An exposed phenylalanine projects from a helix of the bacterial LPS-assembly lipoprotein LptE, beside a largely nonpolar stretch of strands and loops. This surface was the target site for a helical minibinder of 66 residues. All structures and binding outcomes described here were computed rather than measured.

Target sequence: MKLKVRRTTVAGMSTALALTLAGCGYHVAGRSDSLPKSIHVIAVPALENKTAIYRIEQKLTAATVHEFLVKTPYRVVSDPANSDAVLRGKILSLEAVPLLFDTATGRAATMLVTMKCEVTFEERETGKILYHTDNFLFRNEYEIPTVVTPSTGQVNPSTLAAFFQEQDPALDRMAQDFAARLVAAVVENY

Starting binder: SPIDYFAELYRRSGLSKEEVAERAIEYARRRYAPEGPRAIARFIYRAIIRLFEEQIRYGPPEDRQQ

A model of the two together, with the target as the first chain:
Amino acid sequence: MKLKVRRTTVAGMSTALALTLAGCGYHVAGRSDSLPKSIHVIAVPALENKTAIYRIEQKLTAATVHEFLVKTPYRVVSDPANSDAVLRGKILSLEAVPLLFDTATGRAATMLVTMKCEVTFEERETGKILYHTDNFLFRNEYEIPTVVTPSTGQVNPSTLAAFFQEQDPALDRMAQDFAARLVAAVVENY
Amino acid sequence: SPIDYFAELYRRSGLSKEEVAERAIEYARRRYAPEGPRAIARFIYRAIIRLFEEQIRYGPPEDRQQ
């Protein structure tokens, strides 16, 4: 399925085709090929953690490396010395805020996670900045167990225990979502 | 702030997150009863999220015995 719509005036078919192009989520042949052809090895040094969050950079760095390895043809190293391009990141903040819904329907609480990062992707040989932002904003919502029913204030003790046991899995899910967005930004918006 | 009090209690006391959360729940029921059950729920979620953050900020309890 081609990304580009033909210039024919058959609007109905073009509209239906555009709606179905979500199959691969693809625009034609647009994998990691959008970077300069000279780039084969990407360095991803440990992300700098400017937050108070204990060792969050370990999860975020590992997820970013994994995303490059599984979604792109690039080789990944930690040391810039023998790379073609270097991805540097600085995790500036991570915030989690509960969003409460009316529990007349029994809906669980949702946690809005917001992470702000500074990101630079630089071609090593030339010093050319391939991608940069001072405000890489990751925001996502995650359902959390219904520990307390907002309409009644009633607490479920077994769900409270489950909430605390979700710590590492929840951080892993967040790290994977972050990495997907970061790698996409780096390789698709050259 | 009351959230900061429970976070400090967790850091100092050796109590589990669940034990501190239970104390925060009891406080919320007394303090926010006039404002209704949604205010109680909001405080409880803020408290348990803060206790979750305390562990990820300072590491597991065994790392904090120093």

The binder's third helix lay along the site, while its second helix helped cover that phenylalanine, Phe164. Each mutant was made from the best design so far and compared with it.

## Mutant 1: L51F+E53D

Binder Leu51 rested on target Phe164, and binder Glu53 grazed target Ala96. With L51F+E53D, predicted binding was sharply reduced. No reliable bound arrangement emerged, so contacts could not explain the loss, and neither substitution could be blamed alone.

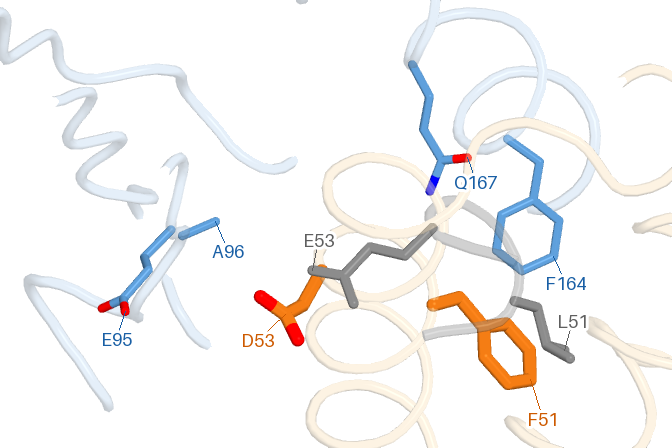
L51F+E53D near target Ala96 and Phe164, with old side chains gray, new ones orange and target residues blue. Here and below, any dashes link polar atoms that lie close in one sampled model; the text goes by what most predictions agree on, which may be fewer bonds.

## Mutant 2: E18V+F52W

On the binder's second helix, Glu18 touched target Phe164; on the third, Phe52 lay against target Gln167. E18V+F52W far outperformed the start in silico and was carried forward.

Val18 met target Leu160, Ala161 and Phe164, while Trp52 reached a pocket lined by target Met111, Phe163, Phe164, Gln167, Leu171 and Met174. Both substitutions plausibly buried more nonpolar surface, though their shares of the gain were not separated.

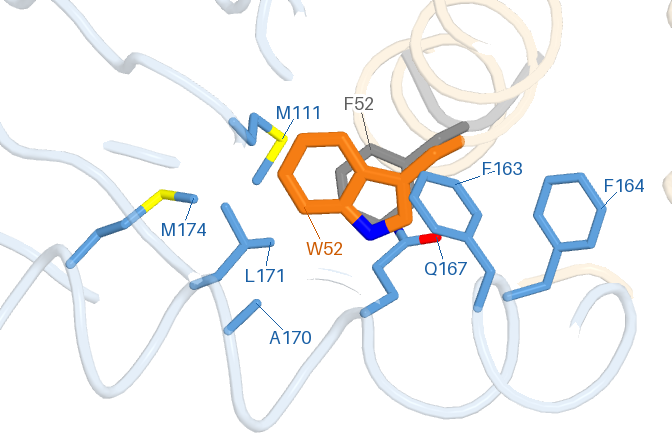
F52W among target Met111, Phe163, Phe164, Gln167, Leu171 and Met174.

## Mutant 3: Y45Q

Y45Q replaced a third-helix tyrosine that lay across target Pro98, Leu100, Ala109, Ile144, Val147 and Val148 and hydrogen-bonded to the backbone of the loop carrying those valines. The modelled interface deteriorated. Gln45 only brushed target Ile144 and Val148, and binder Arg38 lost its salt bridge to target Asp102. Glutamine can form hydrogen bonds too, but probably lacked the reach and broad face to connect strand and loop.

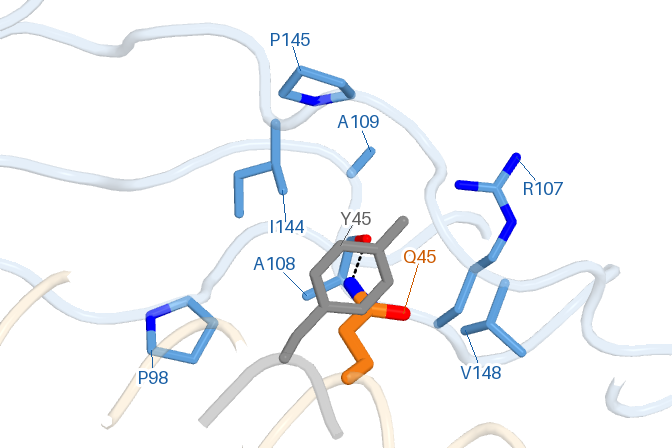
Y45Q beside target Pro98, Ala109, Ile144 and Val148.

## Mutant 4: E53L

E53L exchanged the third-helix glutamate that skimmed target Ala96 for a nonpolar residue. Predicted binding was essentially unchanged, and the substitution was not kept. Leu53 made only glancing contact with target Leu94, apparently burying too little in this model to matter.

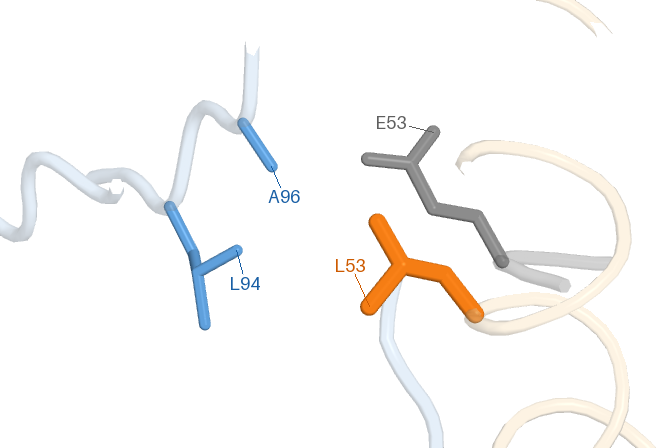
E53L near target Leu94 and Ala96.

## Mutant 5: R46G

Binder Arg46 leaned on target Pro98, and R46G removed its side chain altogether. This mutant underperformed in silico. Gly46 scarcely reached the proline, and because glycine makes a backbone more flexible, it may also have loosened the binder's main contact helix.

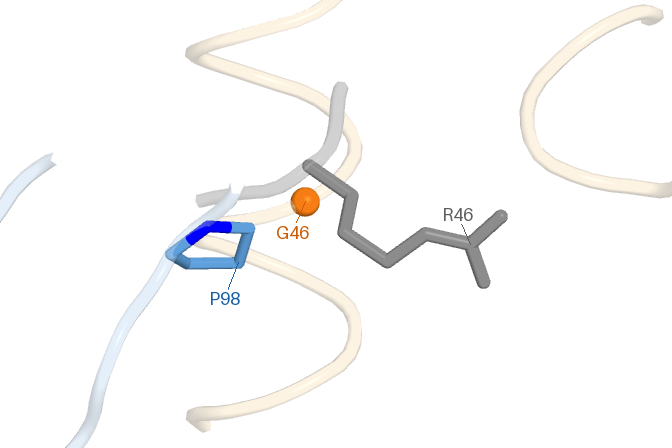
R46G opposite target Pro98.

## Mutant 6: I49K

Ile49, on the binder's third helix, sat against the target strand residues Ala96, Pro98 and Met111. I49K was expected to reduce affinity. Of those partners, Lys49 kept only Pro98, and binder Tyr45 lost touch with target Ala109. A charged side chain was probably a poor match for this nonpolar patch.

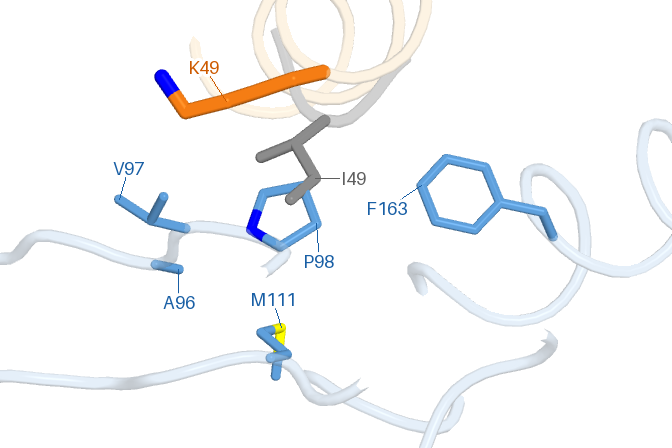
I49K facing target Ala96, Pro98 and Met111.

## Mutant 7: R42L+Y45S

R42L+Y45S altered binder Arg42, which touched target Leu100, along with Tyr45, which spanned the target's strands and loop. Predicted binding was reduced. Both new side chains contacted target Phe101 instead, and the tyrosine's hydrogen bonds were gone. Given Y45Q, losing the ring was a likely cause, but the effect of R42L remained unknown.

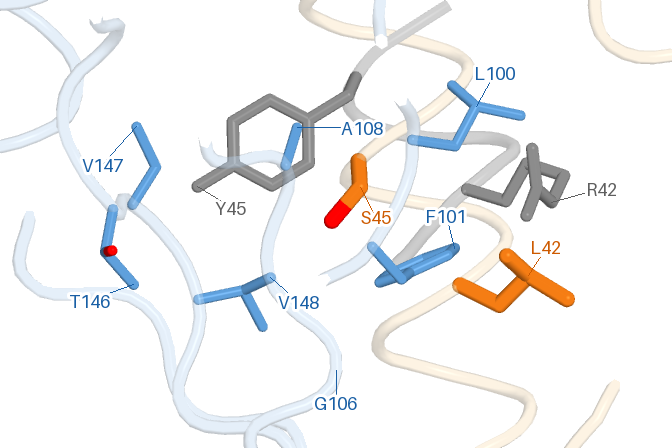
R42L+Y45S near target Leu100, Phe101, Val147 and Val148.

## Mutant 8: W52Y

W52Y put a smaller aromatic residue where binder Trp52 filled the pocket between target Met111 and the Phe164 helix. The modelled interface deteriorated badly. Tyr52 retained target Met111, Phe163 and Gln167 but lost Phe164, Leu171 and Met174. Its ring probably filled less of the pocket, and its hydroxyl may have been costly in such oily surroundings.

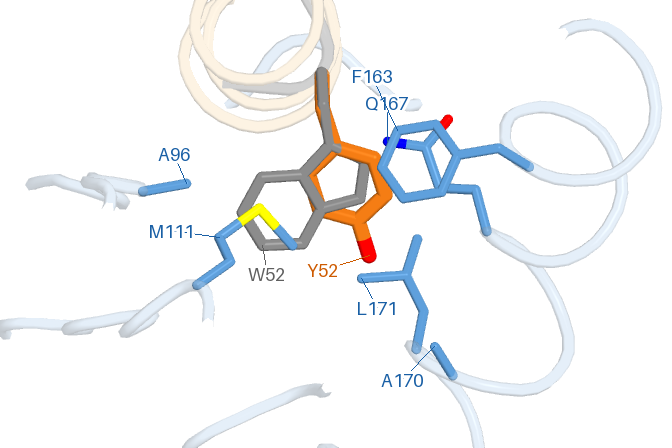
W52Y near target Met111, Phe163 and Gln167, with the old binder laid onto the new pose.

## Mutant 9: I49Q

I49Q placed a neutral, polar side chain where binder Ile49 covered target Ala96, Pro98 and Met111. The result was a large drop in predicted binding. Gln49 still reached Pro98 and Met111, but no longer Ala96. Together with I49K, this suggested that the patch disfavored polar groups, charged or not. The contacts did not explain why glutamine cost more than lysine.

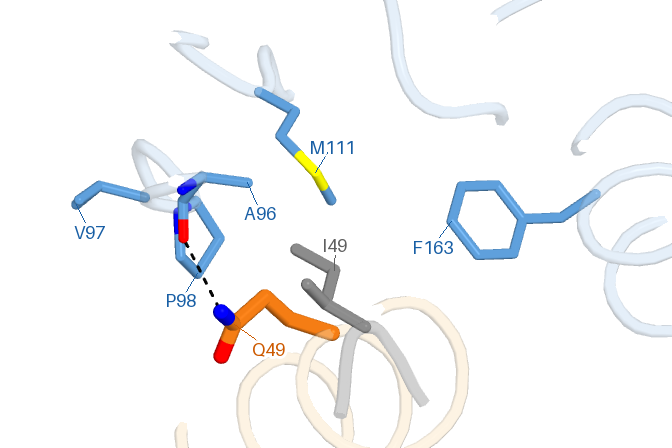
I49Q against target Ala96, Pro98 and Met111.

## Mutant 10: W52L

W52L swapped the binder's pocket-filling tryptophan for an aliphatic side chain. In silico, it underperformed the best design so far. Leu52 touched target Phe163, Phe164 and Gln167 but fell short of Met111, Leu171 and Met174. The penalty was milder than with tyrosine, suggesting that both size and nonpolar character counted here.

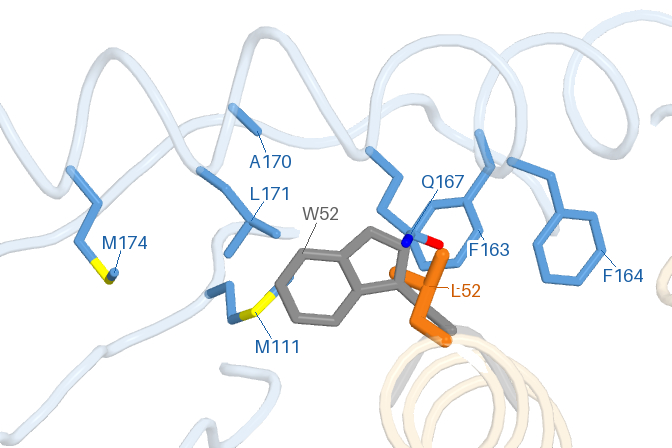
W52L among target Met111, Phe163, Phe164, Leu171 and Met174.

## Mutant 11: K17S

K17S shortened a lysine on the binder's second helix that lay against target Phe164. Predicted binding improved, and the substitution joined E18V+F52W in the best design so far.

Ser17 still touched Phe164, and binder Gln55 gained a hydrogen bond to that residue's backbone, although binder Arg38 lost its links to target Asp102 and Pro150. Removing a long, charged side chain may have let the binder settle more comfortably against the target helix.

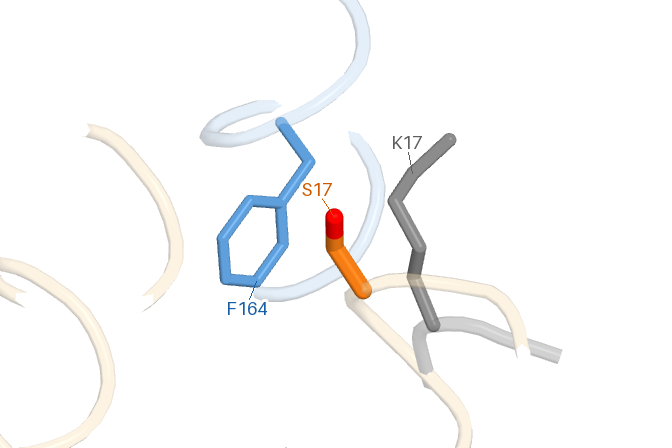
K17S beside target Phe164.

## Mutant 12: S17A

S17A removed the hydroxyl from binder Ser17, next to target Phe164. The modelled interface was about as good as before, so serine stayed. Ala17 made the same contact, implying that small size mattered more than the hydroxyl.

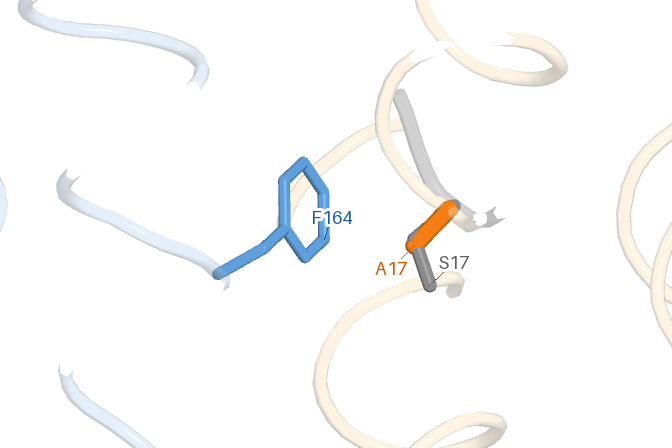
S17A beside target Phe164.

## Mutant 13: W52L+I56R

W52L+I56R changed both the pocket tryptophan and binder Ile56, one helical turn away, which contacted target Ile53, Leu94, Gln167 and Leu171. The pair was expected to reduce affinity greatly. Leu52 touched only target Phe163 and Phe164, while Arg56 made a backbone hydrogen bond with target Tyr54 but lost the isoleucine's packing. Since W52L alone had cost less, albeit before K17S, a charge at position 56 probably added to the damage.

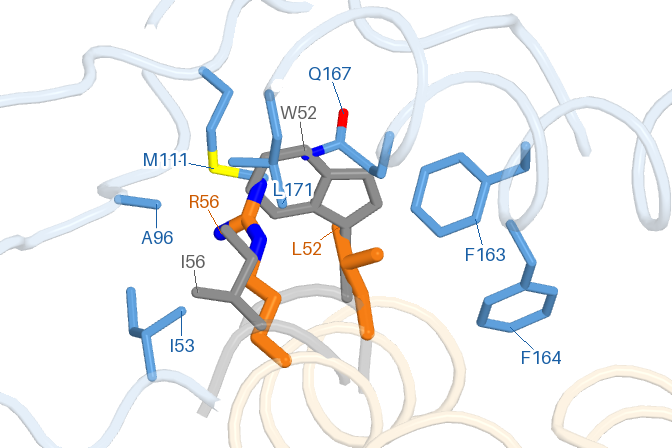
W52L+I56R near target Ile53, Phe163, Phe164 and Leu171.

## Mutant 14: E53L

E53L was made again, now in a binder carrying Ser17, where Glu53 still only grazed target Ala96. The modelled interface improved, and the leucine was kept.

Leu53 sat against Ala96, as did binder Ile49, while binder Arg42 and Tyr45 gained contact with target Leu100 and Ala109, respectively. Contacts with target Tyr54 were lost. K17S may have shifted the binder enough for leucine to reach the strand, a reminder that a substitution's effect can depend on its background.

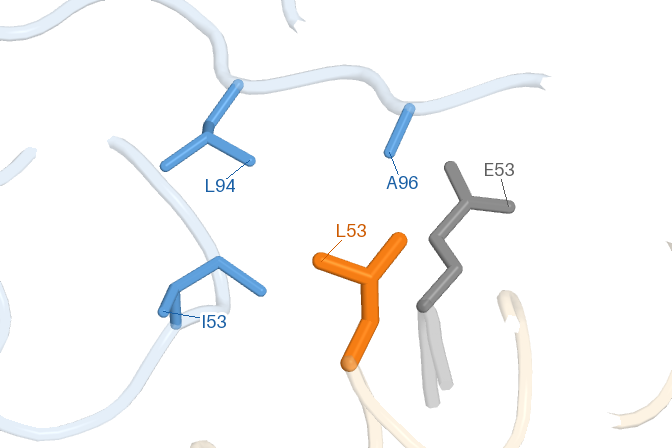
E53L near target Ile53, Leu94 and Ala96.

## Mutant 15: D63E

D63E lengthened an acidic residue in the binder's tail that had no consistent target partner. Predicted binding stayed about level, and aspartate was retained. Glu63 only brushed target Arg55, probably too loosely for the opposite charges to help.

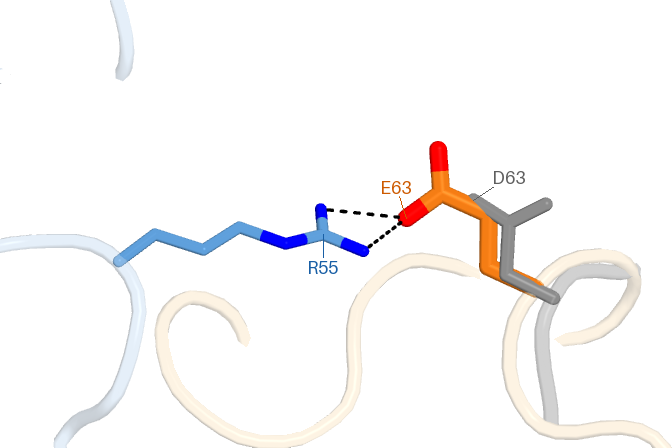
D63E near target Arg55.

## Mutant 16: V18M+R57M

Binder Val18 contacted target Ala161, and binder Arg57 rested on target Ala52. V18M+R57M underperformed by a wide margin in silico. Met18 touched target Leu160 and Ala161, and Met57 met target Ile53, but binder Trp52 lost its contact with target Phe164 and its hydrogen bonds to Phe163 and Gln167. Either methionine might have nudged the binder and unsettled the tryptophan.

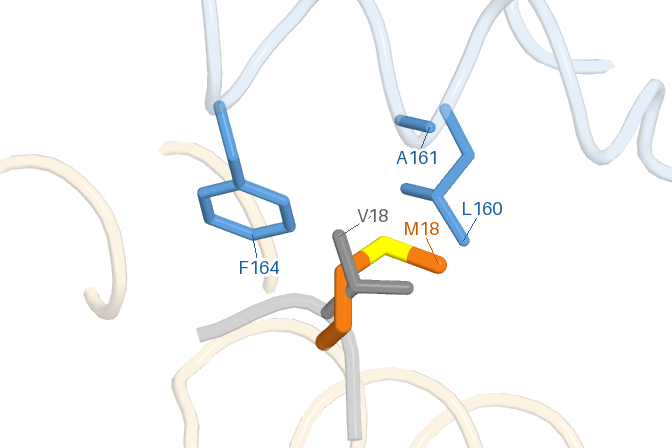
V18M beside target Leu160, Ala161 and Phe164.

## What the predictions favor

The best design overall carried K17S+E18V+F52W+E53L. Its interface was confidently modelled, and its predicted binding was greatly improved over the start.

Final binder: SPIDYFAELYRRSGLSSVEVAERAIEYARRRYAPEGPRAIARFIYRAIIRLWLEQIRYGPPEDRQQ

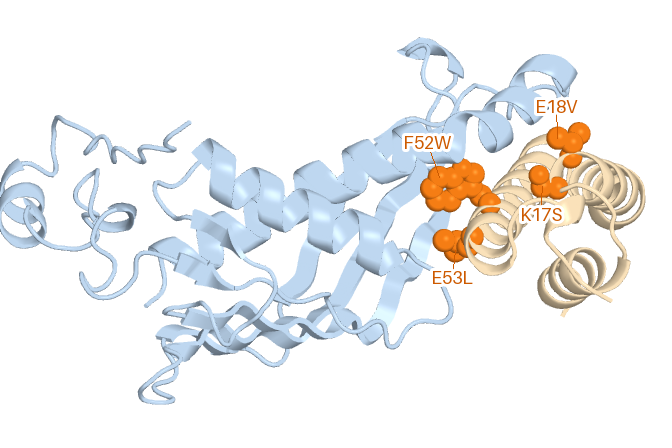
The final complex, with the target pale blue, the binder pale orange and side chains that differ from the start as orange spheres.

Against LptE, the predictions favor a helix that presents tryptophan at binder position 52 to the pocket around target Phe163 and Leu171, and tyrosine at 45 to the strands and the loop backbone at target Val147 and Val148. Between them, isoleucine at 49 suits the nonpolar patch of target Ala96, Pro98 and Met111. Leucine at binder position 53 can extend that patch's coverage, and 56 is probably best kept nonpolar.

Around target Phe164, the models prefer a small residue at binder position 17, with binder Val18, Ile48, Leu51 and Gln55 completing the contact with that helix, though none of these was varied alone. They disfavor smaller side chains at binder positions 45 and 52, polar or charged ones at 49, and glycine at 46.